# Side chains at a nanobody interface with a DUF5678 protein

The target is a DUF5678 domain-containing protein from Acidobacteriota, and the sequence used may be a single domain of it. Its binding site spans helices, strands and loops, mixing charged residues with hydrophobic ones.

Target sequence: MQTNLEQVTKIIRTLPLEDFNKVREVLDEEEQECKRIETDKKIGLEQRIEKFKKAEKWLSKNREKYMNQWVCLEGARLVAHGTDALEVHRKAKEAGIEIPFMEHIIDESLPFGGW

Starting nanobody (VHH): EVQLVESGGGLVQPGGSLTLSCAASGSTYAFDKMAWYRQAPGKKRELVAGIKLAGTTKYMDSVKGRFTISRDNAKNSVYLQMNSLRAEDTAVYYCAALELAEGRTEYWGQGTLVTVSS

This is the structural model for those sequences.
């Protein structure tokens, strides 16, 4: 089986001279788009990690109050809580939260708590 | 489609060390939690260590101080450094990942065997 690179190279070798500049333009456009997507992905991950750090800090201060409940956070903001995980998730979705911090508040000394 | 692939298992002497690795493919976004579980013959699968996206870790009591979990969010990978291995650590080790954003979704690897024997 030929690799994608081998297949593309074979096609390029058959191009008429007049098409080389057009192919070069397409490659440049695709490369710039790929770089933009990679940059956006990296920024999105960093922002999510920062929100989750804020959520975990909130959690460290509030665990006792919400023991045995599910919580949904957006950064340090409590969006929903309750004993039914599906209901808490539904409320997060209704609130338009794209990637919520979800956590089951249980006794962390238990061997399998929260995992 | 998300796939988790473990590596690094093998045969090692008591007191030895191994590093397990798990790479996720098919996901465009980092998981909320990643973990290592193990299952010895005739026993229930048990959590060995876990790590959250923001870095919080958890270990079973019997591995504390000997095992270290870490993750590389950019590579969507999780690692388990196992030191001072004992015969009771012999098991199939499974990589697991948890995605909570759209409800609870669990992903599991096929497992990698660790044997600790003289």
């Amino acid at each position: 089986m030929q690799t994608n690179l081998e297949q593309v190279t074979k096609i390029i070798r058959t191009l008429p001279l007049e098409d080389f500049n057009k192919v070069r333009e397409v490659l440049d456009e695709e490369e710039q788009e790929c770089k933009r997507i990679e940059t956006d992905k990296k920024i999105g991950l960093e922002q999510r990690i920062e929100k989750f750090k804020k959520a975990e800090k909130w959690l460290s201060k509030n665990r006792e109050k919400y023991m045995n409940q599910w919580v949904c956070l957006e950064g340090a903001r409590l969006v929903a809580h309750g004993t039914d995980a599906l209901e808490v998730h539904r409320k997060a979705k209704e609130a338009g939260i794209e990637i919520p911090f979800m956590e089951h508040i249980i006794d962390e000394s238990l061997p399998f708590g929260g995992w | 489609e998300v796939q988790l692939v473990e590596s690094g298992g093998g045969l090692v002497q008591p007191g030895g060390s191994l590093t397990l690795s798990c790479a996720a493919s098919g996901s465009t976004y980092a998981f909320d939690k990643m973990a290592w579980y193990r299952q010895a013959p005739g026993k229930k699968r048990e959590l060995v260590a876990g790590i959250k996206l923001a870095g919080t870790t958890k270990y079973m009591d019997s591995v504390k101080g000997r095992f270290t979990i870490s993750r590389d969010n950019a590579k969507n990978s999780v690692y388990l450094q196992m030191n001072s291995l004992r015969a009771e650590d012999t098991a199939v080790y499974y990589c697991a990942a948890l995605e909570l954003a759209e409800g609870r979704t669990e992903y599991w690897g096929q497992g990698t065997l660790v044997t600790v024997s003289s």

Numbering is sequential along each chain, not by an antibody scheme. Target residues are always marked as such, and all others belong to the binder. Initially, D32 and K33 in CDR1 form salt bridges with target R48 and E103, respectively. CDR2 lies against the helix around target F52, and CDR3 reaches target H89, I99 and M102.

All structures and effects here come from computation, not experiment. Each mutant is built from and compared with the reference, the best design up to that point.

## A54L and R104K

What happens when CDR2 gains a leucine and CDR3 trades arginine for lysine?

Result: The mutant ranks far worse, so the start remains the reference. A54 sits against target F52 and K53, while R104 has no stable partner. Leucine may crowd the helix, but the mutant cannot be placed reliably enough to tell.

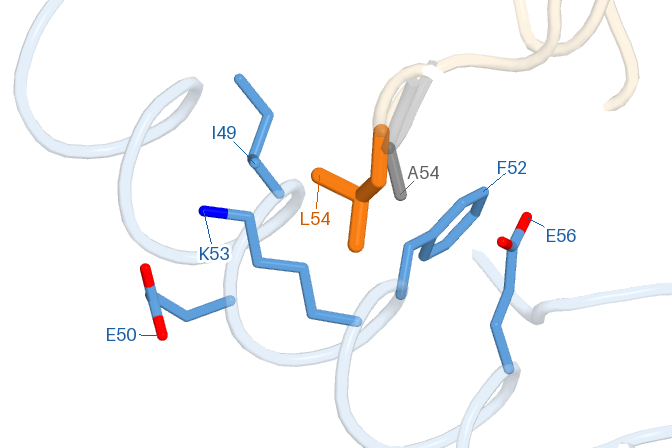
A54L laid onto the earlier pose near target F52 and K53, with the old side chain gray, the new one orange and target residues blue. In every panel, a dashed line is a polar contact in that particular model; some don't hold up in repeat predictions, and the text doesn't count them.

## L53D and K58I

How does CDR2 respond to gaining an acid and losing a lysine?

Result: The predicted effect is strongly negative, and both edits are dropped. L53 rests against target R48, I49 and F52. K58 hydrogen-bonds to the backbone of target E108 and lies against target W115. The new pose is uncertain, though burying a charge at position 53 is plausibly costly.

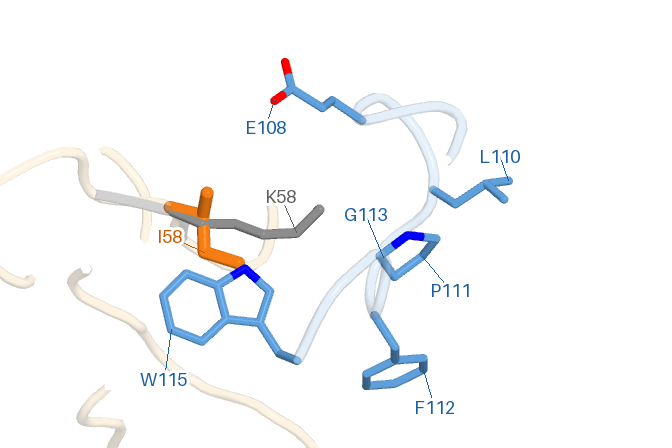
K58I laid onto the earlier pose, near target E108 and W115.

## K58N and G103R

What follows from a short amide in CDR2 and an arginine in CDR3?

Result: This mutant scores below the reference and is set aside. N58 meets target F112 in place of the lysine's contacts with target E108 and W115. R103 loses glycine's backbone hydrogen bond to target H89 and finds no lasting replacement. Either loss could contribute.

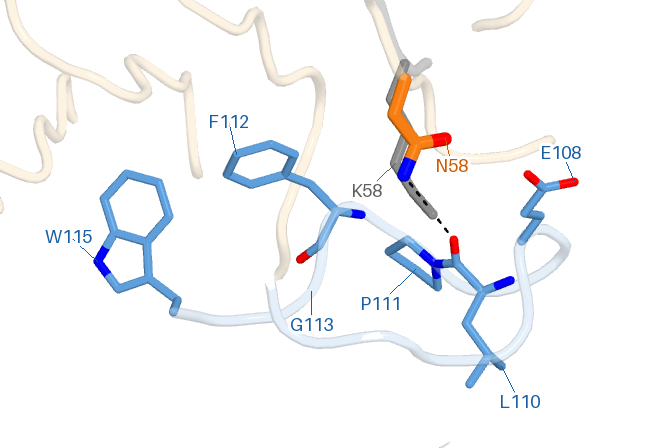
K58N beside target E108, F112 and W115.

## A30E, A101T and E102Y

How do larger side chains fare in CDR1 and CDR3?

Result: They are predicted to impair binding severely, and none is kept. In the reference, the A30 backbone bonds to target R48, A101 contacts target I99, and E102 grazes target H89. The mutant has no dependable pose to explain the drop.

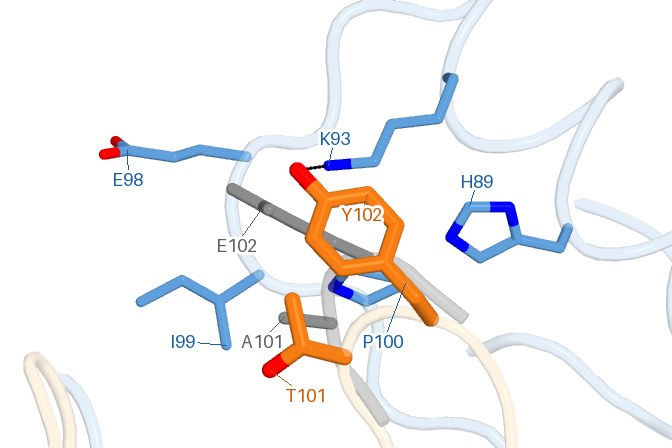
A101T and E102Y near target H89 and I99.

## D32Q, L53M and A101I

What is the effect of a neutral amide in CDR1, methionine in CDR2 and isoleucine in CDR3?

Result: The mutant ranks better and becomes the reference. Q32 exchanges the salt bridge to target R48 for contact with target F52 and F101 and a hydrogen bond to the backbone of target M102. M53 keeps leucine's partners. I101 leaves target I99 and only brushes target H89 and M102. Glutamine's contacts may help, but no edit is tested alone.

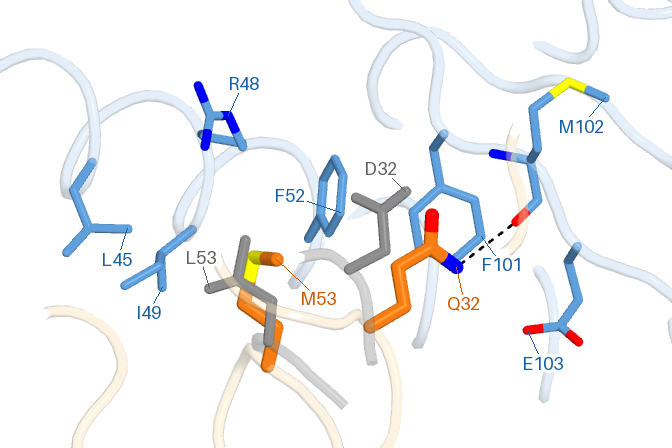
L53M and D32Q among target R48, F52, F101 and M102.

## Q32D, A54T and E106D

What happens with aspartates in CDR1 and CDR3 and a threonine in CDR2?

Result: Binding is predicted to be much weaker, and the reference stands. T54 adds a hydrogen bond to target E56, but D32 keeps only a faint touch on target F52, and D106 loses target P111. The binder shifts, and K33, A35 and framework Y37 lose target F112, which may outweigh the added bond.

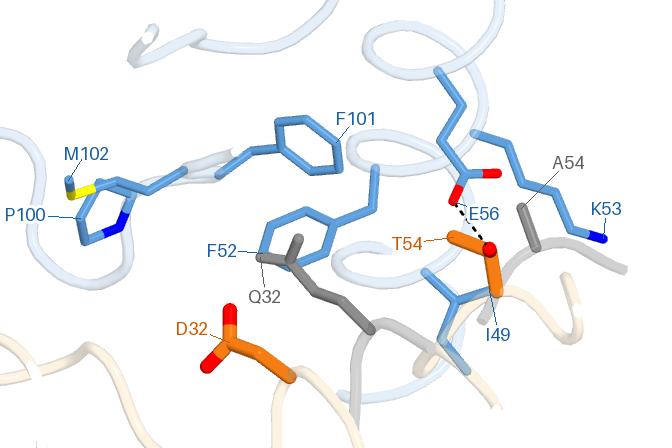
A54T and Q32D near target F52, E56 and M102.

## K58I, A96V and R104H

How does the design fare when two basic residues are replaced and an alanine becomes valine?

Result: It scores far below the reference, which stays. Before the edits, K58 meets target W115 and A96 meets target F112, while R104 lies along target W70 and bonds to the backbone of target P111. The fit against these aromatics may suffer, but no reliable pose confirms it.

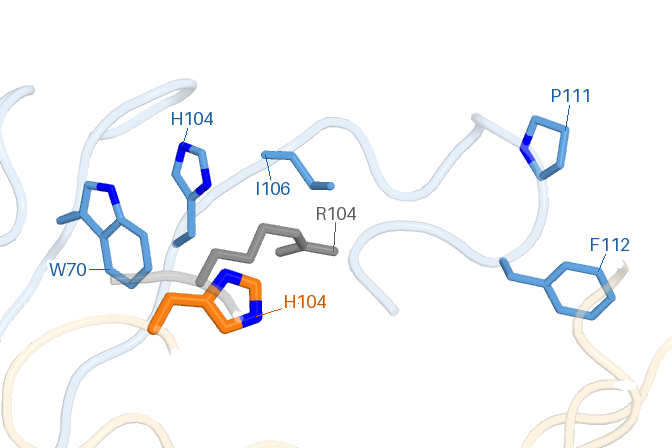
R104H near target W70 and P111.

## Y29Q, Q32V and A96M

What comes of glutamine and valine in CDR1 with methionine in CDR3?

Result: The predicted effect is sharply negative, so the edits are discarded. Y29 only skims target R48 in the reference. Valine cannot make glutamine's side-chain hydrogen bond to target M102, and methionine may be too large where A96 meets target F112. The mutant's placement is unresolved, so these explanations are inferences.

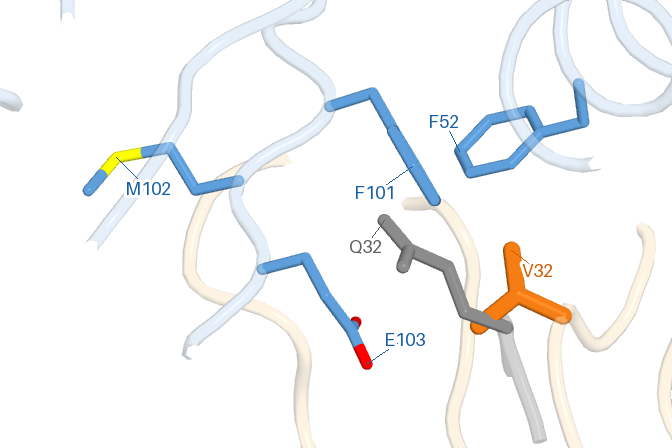
Q32V near target F52, F101 and M102.

## M53L and E102G

What happens when leucine returns to CDR2 and CDR3 gains a glycine?

Result: The pair is predicted to improve binding and is carried forward. L53 covers target R48, I49 and F52, as methionine does. G102 makes only light contact where glutamate leans on target L86 and H89, while neighbouring I101 gains target P100. Glycine may let the loop settle differently, although leucine could also contribute.

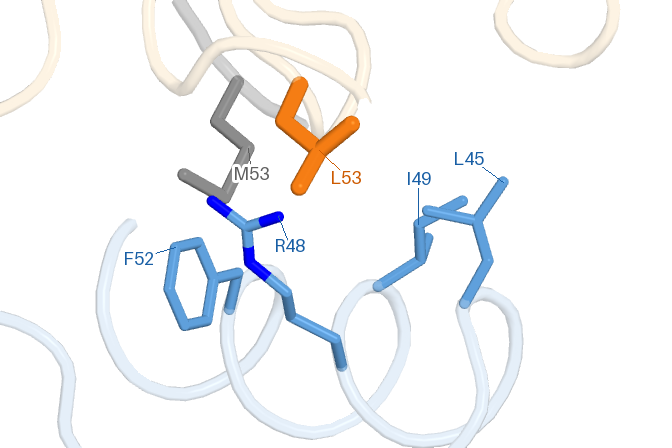
M53L against target R48, I49 and F52.

## A30V, Q32D and I101A

How does valine at position 30 combine with the starting residues at 32 and 101?

Result: The combination ranks far worse and is not kept. V30 retains its backbone bond and adds target L45. D32 regains the salt bridge to target R48 but loses the bond to target M102, and A101 trades target P100 and M102 for target I99. Lost packing elsewhere may matter: A35, A54 and L100 part from target F112, F52 and W70, respectively.

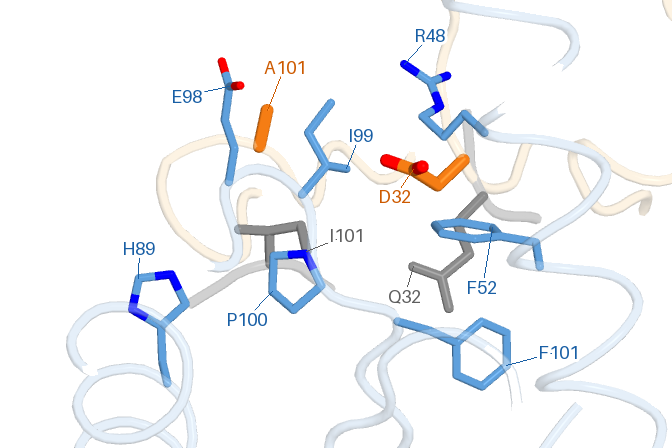
Q32D and I101A near target R48, F52, I99 and P100.

## Y29R, L100F and R104L

What does an arginine in CDR1 do alongside phenylalanine and leucine in CDR3?

Result: The mutant is predicted to bind far more weakly, leaving the reference unchanged. R29 reaches target I99, and F100 keeps target W70 and M102. L104 loses arginine's hold on target W70 and P111, and its side chain cannot donate a hydrogen bond. In the shifted pose, K33, Y37 and A96 lose target F112, though L47 gains it.

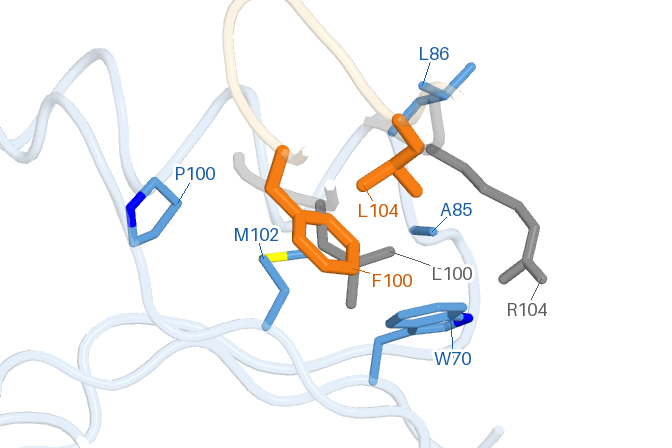
L100F and R104L near target W70, L86 and M102, with the old binder laid onto the new pose.

## Y29K, M34I and G102L

What follows when lysine and isoleucine enter CDR1 and leucine enters CDR3?

Result: This mutant scores far below the reference and is dropped. L102 settles against target L86 and H89, I34 stays peripheral, and K29 has no stable partner. The cost may lie elsewhere, as A30 loses its bond to target R48, Q32 leaves target F52, and L47 leaves target W115.

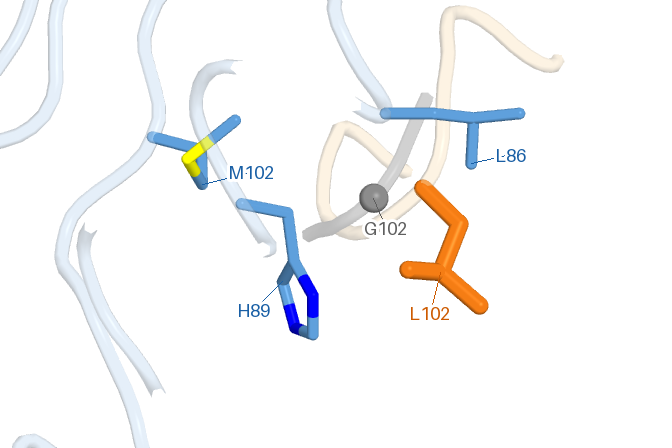
G102L beside target L86, H89 and M102.

## M34F, E99D and I101V

How do an aromatic ring in CDR1 and two shorter CDR3 side chains fare?

Result: Their predicted effect is strongly negative, and the reference holds. Positions 34 and 99 make little or no contact before or after, while V101 loses isoleucine's fit against target P100 and M102. The binder moves, and K33, A35 and Y37 release target F112, a possible source of the drop.

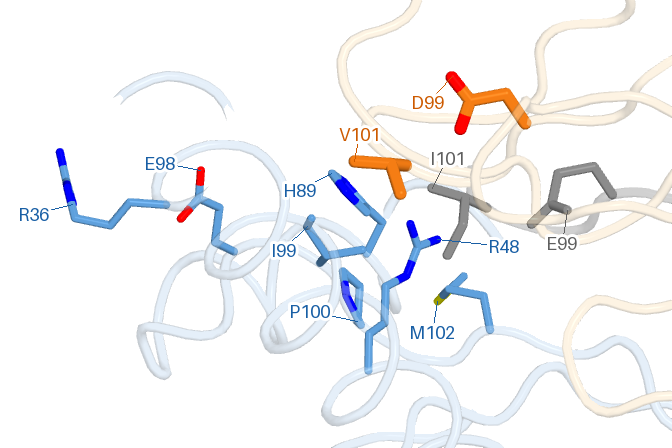
I101V and E99D near target R36, P100 and M102.

## G102E, G103F and E106F

What happens when CDR3 gives up its adjacent glycines and gains two rings?

Result: The mutant ranks far worse and is set aside. F103 lies against target A85, L86 and H89, but E102 has no lasting contact and F106 loses target P111. The pose moves, again separating K33, A35 and Y37 from target F112. The new aromatic contact apparently does not compensate.

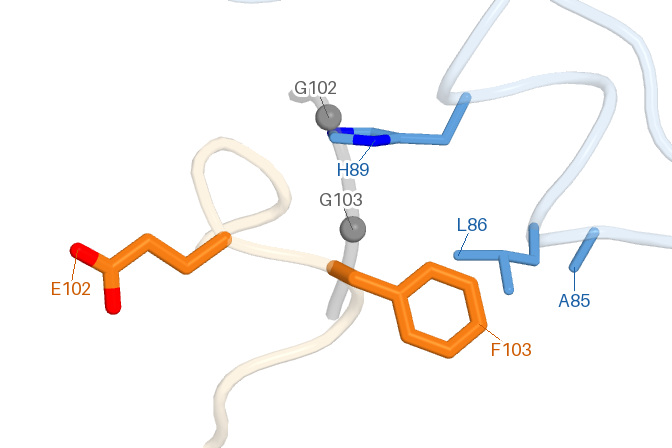
G103F and G102E near target A85, L86 and H89, with the old binder laid onto the new pose.

## Q32D, K52T and E99I

How does aspartate in CDR1 combine with the removal of a charge from each of CDR2 and CDR3?

Result: The mutant scores above the reference and replaces it. D32 pairs with target R48 and touches target F52. T52 swaps lysine's salt bridge to target E56 for a hydrogen bond, keeps target W115 and adds target F52. Binder I99 lies against target R36, whereas glutamate has no steady partner.

Y29 also gains target I37, and L100 gains target F101 and a backbone-to-backbone bond with target M102, although L100, I101 and E106 lose target W70, P100 and P111, respectively. Q32D appears in poorly ranked mutants too, so its value may depend on the accompanying edits.

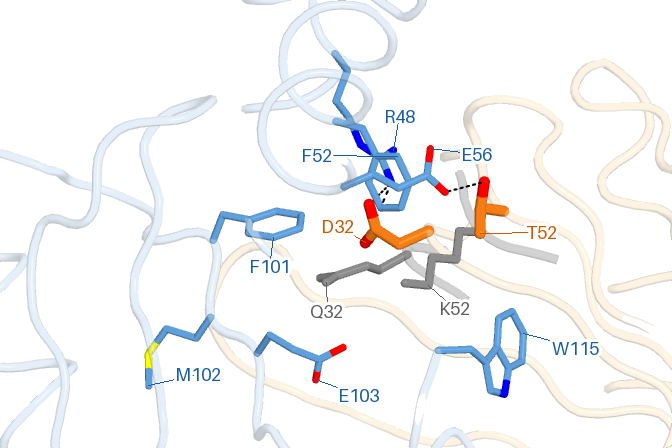
K52T and Q32D among target R48, F52, E56 and W115.

## Y29H, D32V and K58M

What is the effect of histidine and valine in CDR1 with methionine in CDR2?

Result: The edits are predicted to impair binding greatly and are discarded. In the reference, Y29 hydrogen-bonds to target E33 and lies along target R36, I37 and D40, while K58 meets target W115. Histidine may not span that helical surface, and valine cannot form the salt bridge to target R48. The mutant's own pose is uncertain.

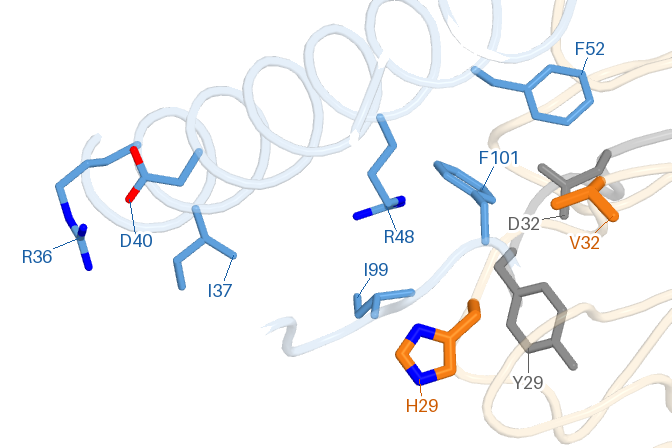
Y29H and D32V near target R36, I37, D40 and R48.

## A30G and D32P

How does CDR1 respond to glycine and proline?

Result: The mutant ranks far worse, so neither edit is kept. G30 loses the backbone bond to target R48, and P32 keeps target F52 but gives up the salt bridge. As the pose shifts, Y29 loses target E33 and R36. Both new residues have unusual backbone preferences and may reshape the loop.

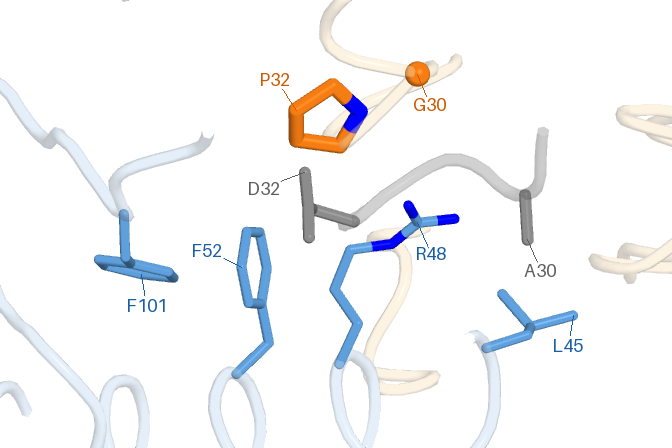
D32P and A30G near target R48 and F52.

## The best design and what the target wants

The best design carries K52T, E99I, A101I and E102G, with D32 and L53 back as they are in the starting sequence. It ranks far better than the start, and its interface is predicted with confidence.

Final sequence: EVQLVESGGGLVQPGGSLTLSCAASGSTYAFDKMAWYRQAPGKKRELVAGITLAGTTKYMDSVKGRFTISRDNAKNSVYLQMNSLRAEDTAVYYCAALILIGGRTEYWGQGTLVTVSS

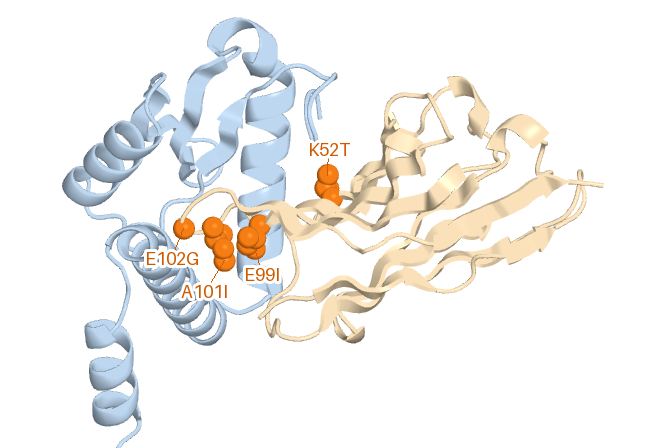
The final complex, with the target pale blue, the binder pale orange and side chains that differ from the start as orange spheres.

Along the target's helices, the predictions favor tyrosine at binder position 29, alanine at 30 and, in the final context, aspartate at 32 facing target R48. CDR2 suits hydrophobic L53 and small A54 near target F52, with the hydroxyls of T52 and T56 bonding to target E56.

In CDR3, they favor aliphatic residues at 99 to 101, lying against target R36 and the stretch from target F101 to E103, followed by glycine. Basic K33 and R104 pair with target E103. Small A35 and A96, together with K33, Y37 and L98, surround target F112, while K58 rests on target W115.

The predictions disfavor combinations that pull K33 and Y37 away from target F112, replace K58 or R104, enlarge A54 or A96, or put aspartate at 53 or valine or proline at 32. Every mutant carries several edits, so these preferences are inferred from combinations and are not established for single residues.